A binder at this site on the GFA family protein from Oceanospirillum sediminis faces a mixed surface, with aliphatic and aromatic side chains lying among acidic and basic ones. It must cover the nonpolar groups without leaving charges buried and unpaired.

Target sequence: MPLHGRCLCGQVHYQILKPIDRVYHCHCETCRKAHGSAFSSVAAVAEDAMVISGTEYLSRYESSPGKWRYFCRHCGTQVYARRSEARHYILRLGSLDTELDFPEQEHIWLSDKASWYELHRQCPEYQQSGP

Starting design, an 81-residue minibinder: GLTPAERRIYERIAAFLEQAEVMAEEAKTPLNALLFLDALQDAYNDDARAIREEGADHPLVAEELERLRQFVERLRERIRQ

All structures and outcomes here are computed, with none measured in an assay. Each trial makes its swaps in the best design so far, initially the starting design, and is compared with it.

## Trial 1: E26S/L35M

The predicted verdict on E26S/L35M is a greatly impaired binder. In helix 1, Ser26 replaces a like-charge approach to target Glu106 with a hydrogen bond. In helix 2, Met35 keeps leucine's partners, including target Tyr24, Val42 and Ile90. Binder Gln41 and Arg49 lose hydrogen bonds, but the contacts do not readily explain so large a drop.

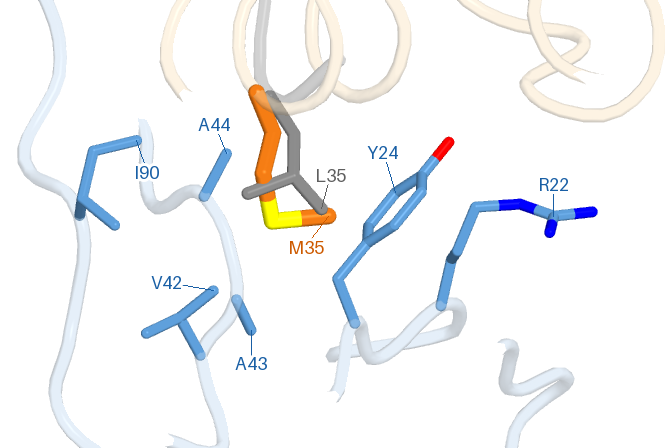
L35M beside target Arg22, Tyr24, Val42, Ala43, Ala44 and Ile90, with the old side chain gray, the new one orange and target residues blue. Throughout, dashed lines are the polar contacts of just the one model drawn; a bond that most other predictions lack is treated as absent in the text.

## Trial 2: E26D/L35W

The E26D/L35W swaps are predicted to compromise affinity severely, and the complex cannot be modelled reliably. Binder Leu35 normally lies against the target's strands, where a bulky indole may not fit. Asp26 also retains the negative charge that sat near target Glu106.

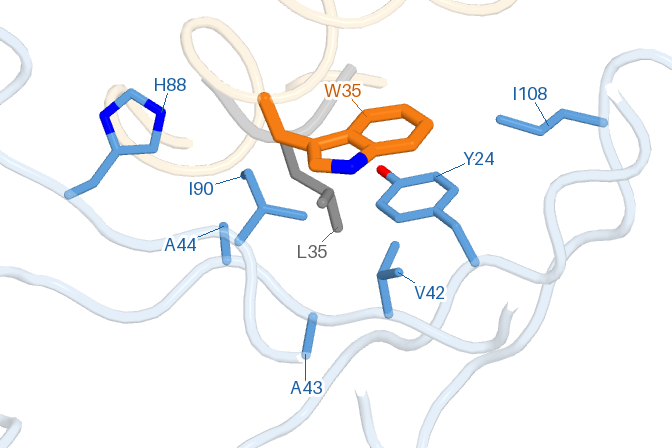
L35W with target Tyr24, Val42, Ala43, Ala44, His88, Ile90 and Ile108.

## Trial 3: D42E/R49Y

Predicted binding by D42E/R49Y trails that of the best design so far. Binder Asp42, in helix 2, forms salt bridges with target Lys67, Arg69 and Arg83. The longer glutamate hydrogen-bonds to target Ser64 but forfeits the Lys67 bridge, while Tyr49 loses arginine's hydrogen bond to target Thr30. Either loss could contribute.

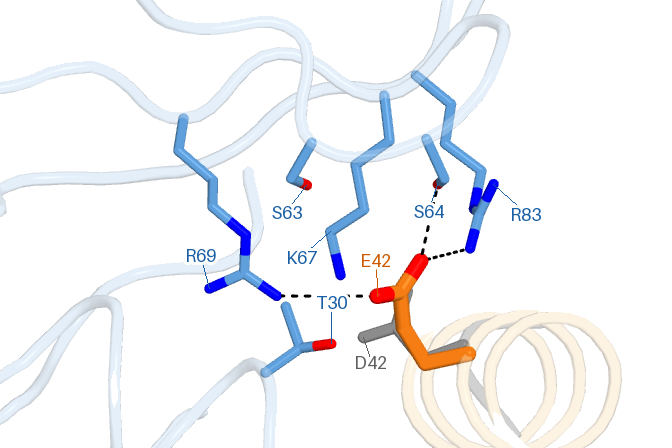
D42E among target Thr30, Ser63, Ser64, Lys67, Arg69 and Arg83.

## Trial 4: D38Y/D46Y

D38Y/D46Y is predicted to be a much poorer binder, with no dependable placement on the target. In helix 2, Asp38 had paired with target Lys67 and Arg83, and Asp46 had hydrogen-bonded to target Thr30. Large, neutral rings probably substitute badly for these compact carboxylates.

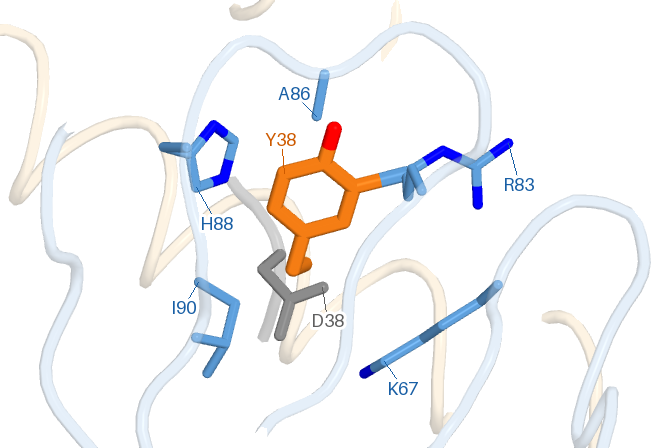
D38Y near target Lys67, Arg83, Ala86, His88 and Ile90.

## Trial 5: L31Y/D42F

The L31Y/D42F swaps sharply reduce predicted affinity and leave the binding geometry uncertain. Phenylalanine cannot make the three salt bridges of binder Asp42, a plausible cause. Tyrosine also adds bulk where Leu31, in helix 2, met target Ala44, Val45 and His88.

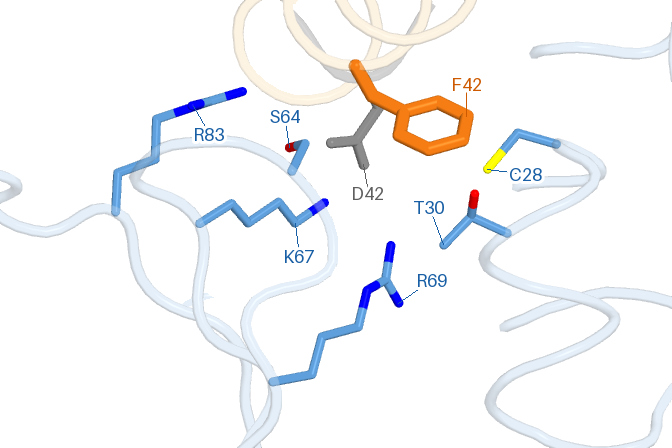
D42F with target Cys28, Thr30, Ser64, Lys67, Arg69 and Arg83.

## Trial 6: L31A/L34F

Modelled binding by L31A/L34F falls below that of the best design so far. Binder Phe34 extends leucine's contact with target His88 to Ala86 and Ile90, but Ala31 only grazes target Ala44 and His88. Binder Met23 also leaves target Ile108. The added aromatic surface apparently fails to repay the lost packing.

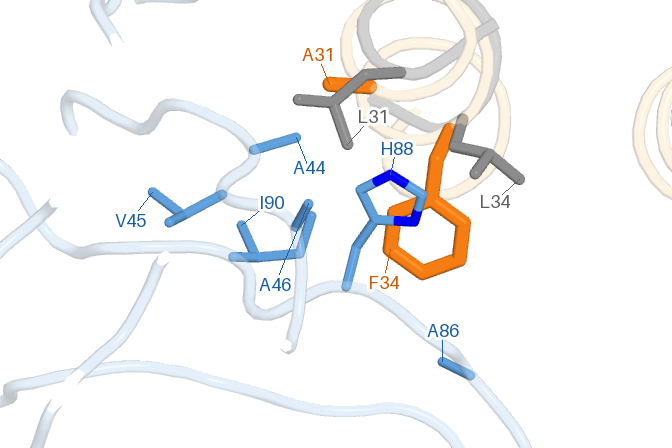
L34F and L31A beside target Ala44, Val45, Ala46, Ala86, His88 and Ile90.

## Trial 7: A39L/A43G

The prediction for A39L/A43G is an improved binder. Ala39, in helix 2, scarcely reached target Ile108, whereas leucine packs against target Tyr24, Cys26, Val42 and Ile108 and makes a backbone hydrogen bond to Trp109. Gly43 gives up most of alanine's contact with that tryptophan, while binder Phe16 and Phe36 now reach Ile108. Filling a nonpolar gap is the likely benefit, although neither swap is tested alone. Both are carried forward.

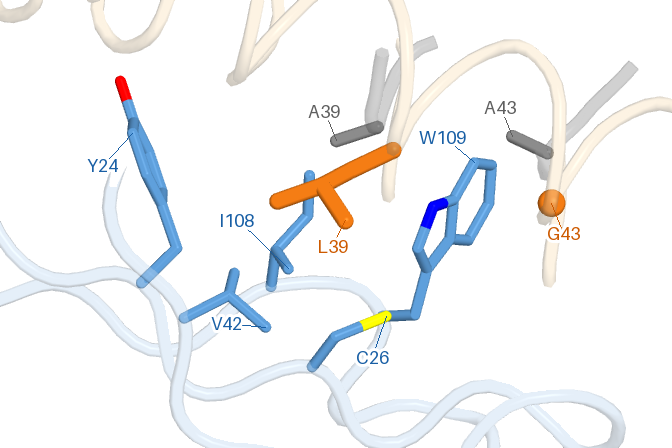
A39L and A43G with target Tyr24, Cys26, Val42, Ile108 and Trp109.

## Trial 8: L31Y/D38G

The L31Y/D38G swaps are expected to weaken binding greatly. Binder Tyr31 trades target Ala44 for Ala46 and Arg87 while keeping His88. Gly38 retains a backbone hydrogen bond to target Arg83 but loses aspartate's packing and both salt bridges. The missing charge may matter, though tyrosine at 31 also accompanied the drop in trial 5.

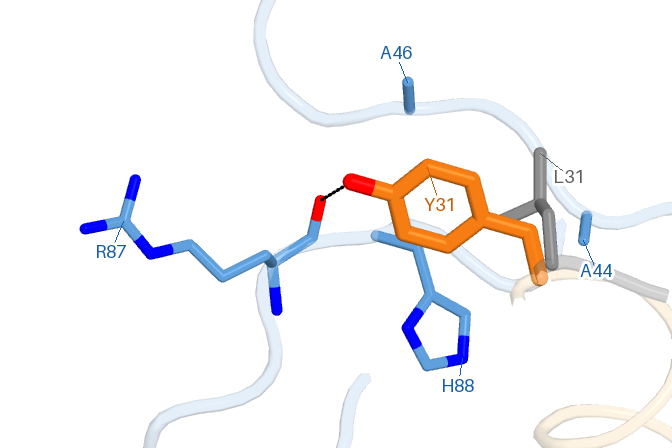
L31Y near target Ala44, Ala46, Arg87 and His88.

## Trial 9: M23D/L40W

Predicted binding by M23D/L40W lags far behind that of the best design so far. Met23, in helix 1, rested on target Ile108, but aspartate finds no stable partner, perhaps because it suits neither that nonpolar residue nor the nearby Glu106. Binder Trp40 gains packing against target Trp109, while Asp38 and Gln41 each lose a contact with target Arg83.

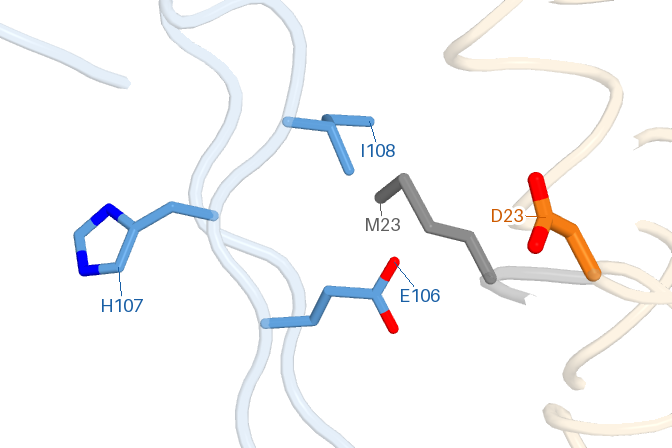
M23D beside target Glu106, His107 and Ile108.

## Trial 10: R12A/Q41A

R12A/Q41A is computed to be a severely impaired binder, lacking a trustworthy bound structure. Arg12, in helix 1, had packed against target Ser111 and formed a salt bridge with Asp112; Gln41, in helix 2, had leaned on target Arg83. Alanine is presumably too short for either role.

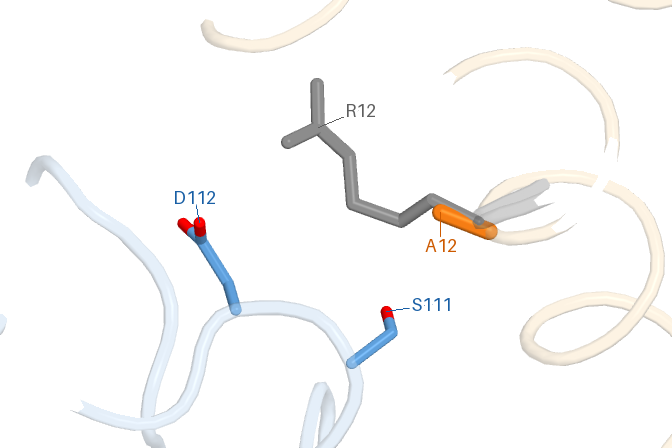
R12A, with the variant laid onto the earlier design's pose, near target Ser111 and Asp112.

## Trial 11: M23L/N32D

The M23L/N32D swaps lower predicted affinity. Binder Leu23 contacts target Glu106 in place of Ile108. Asp32, in helix 2, gains a salt bridge with target Arg22 but loses asparagine's hydrogen bond to Asp21. Placing one carboxylate beside another may offset the new ion pair.

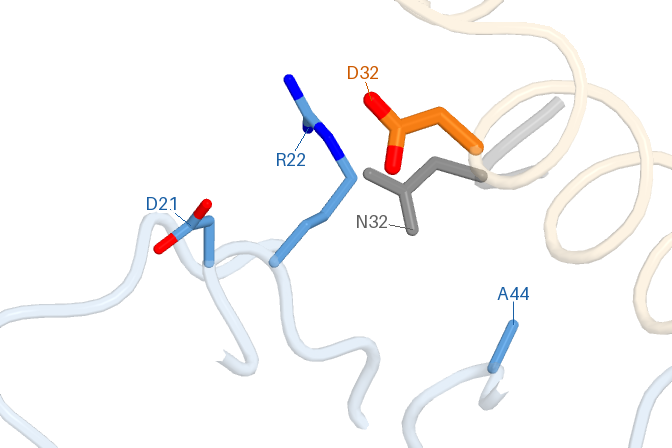
N32D with target Asp21, Arg22 and Ala44.

## Trial 12: A27G/D46V

Modelled binding by A27G/D46V falls far short of the best design so far, and no reliable complex emerges. Binder Asp46 had hydrogen-bonded to target Thr30 and the backbone of Glu29 and Thr30, which valine's side chain cannot do. Ala27 only brushed the target, though glycine could loosen helix 1.

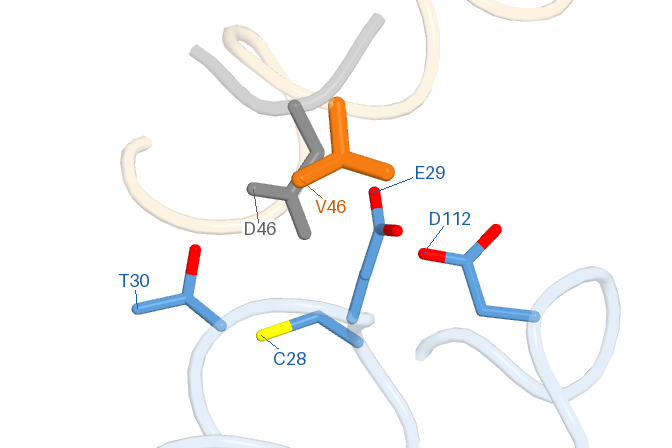
D46V near target Cys28, Glu29, Thr30 and Asp112.

## Trial 13: F16V/D47F

The predicted verdict on F16V/D47F is an impaired binder. Phe16, in helix 1, spanned target Ile108 and Trp109, whereas valine reaches only the tryptophan. Binder Phe47 adds packing on Trp109, but Glu26 loses a salt bridge with target Arg22. Extra contact with the tryptophan seems not to compensate.

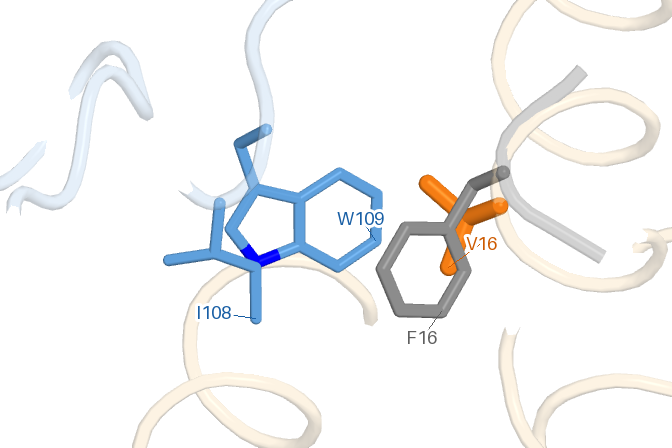
F16V beside target Ile108 and Trp109.

## Trial 14: M23Q/Q41M

The M23Q/Q41M swaps leave predicted affinity about the same and are not retained. Binder Gln23 exchanges packing on target Ile108 for a hydrogen bond to Glu106, and Met41 drops glutamine's contact with target Arg83. Neither original contact appears indispensable, which points toward Arg12 as the larger loss in trial 10.

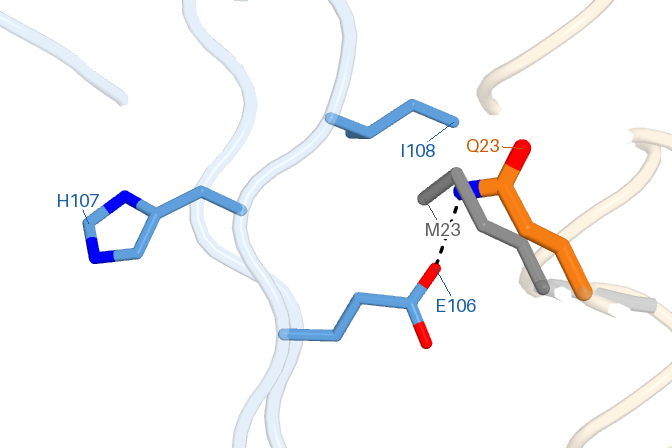
M23Q with target Glu106, His107 and Ile108.

## Trial 15: F16I/E26R

Predicted binding by F16I/E26R surpasses that of the best design so far. Binder Ile16 preserves contact with both target Ile108 and Trp109. Arg26 gives up glutamate's salt bridge to target Arg22, keeps the backbone hydrogen bond there, and both packs against and pairs with Glu106. Turning repulsion into attraction plausibly helps, although isoleucine may share the credit. Both swaps are carried forward.

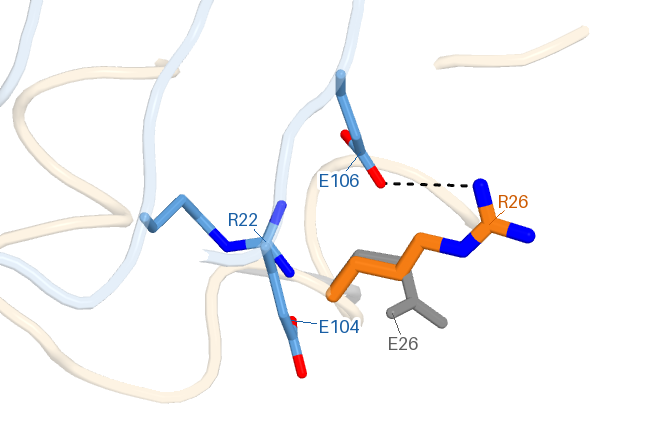
E26R among target Arg22, Glu104 and Glu106.

## Trial 16: R12M/I16Q

R12M/I16Q is predicted to be a far weaker binder. Binder Met12 loses arginine's packing and its salt bridge to target Asp112, while the polar Gln16 keeps target Trp109 but lets go of Ile108. New Trp109 contacts from binder Leu40 and Tyr44 apparently cannot make up the difference.

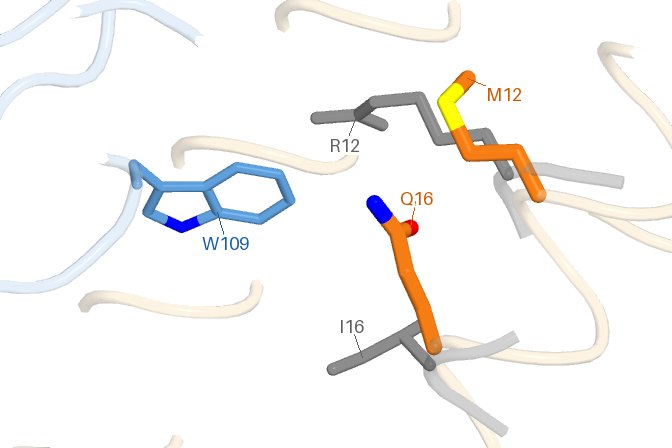
R12M and I16Q near target Trp109, with the old binder laid onto the new pose.

## The final design and the site's preferences

The best design overall comes from trial 15. It carries F16I/E26R/A39L/A43G and is predicted to bind far better than the starting design, with a confidently modelled interface.

Final sequence: GLTPAERRIYERIAAILEQAEVMAERAKTPLNALLFLDLLQDGYNDDARAIREEGADHPLVAEELERLRQFVERLRERIRQ

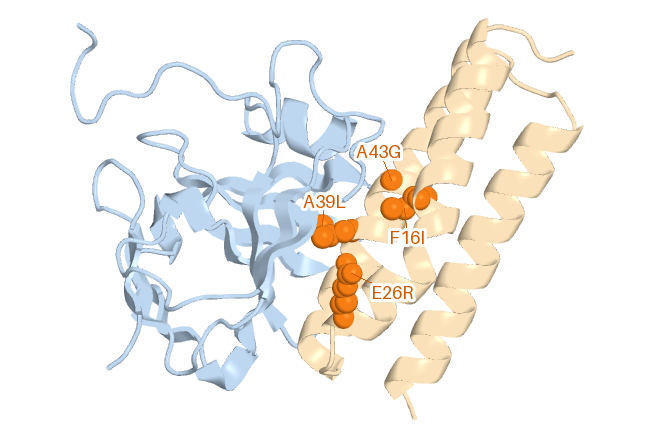
The whole final complex, with the target pale blue, the binder pale orange and side chains that differ from the start shown as orange spheres.

Because swaps come in pairs, preferences at single positions remain inferences. The predictions favor a nonpolar center, with binder Leu35 and Leu39 covering target Tyr24 and Val42, Leu31 against target Ala44 and His88, and a side chain at 16, such as isoleucine, that spans target Ile108 and Trp109.

Around this center, they favor matched polar groups: binder Asp38 and Asp42 facing the target's cluster of Lys67, Arg69 and Arg83, Asp46 hydrogen-bonding to target Thr30, and arginines at 12 and 26 pairing with target Asp112 and Glu106. Binder positions 23 and 41 tolerate at least one joint substitution.

The predictions argue against aromatic bulk at binder positions 31, 35, 38, 42 and 46, new acids at 23 or 32, and removing the charged anchors or trading contact with target Ile108 for more packing on Trp109.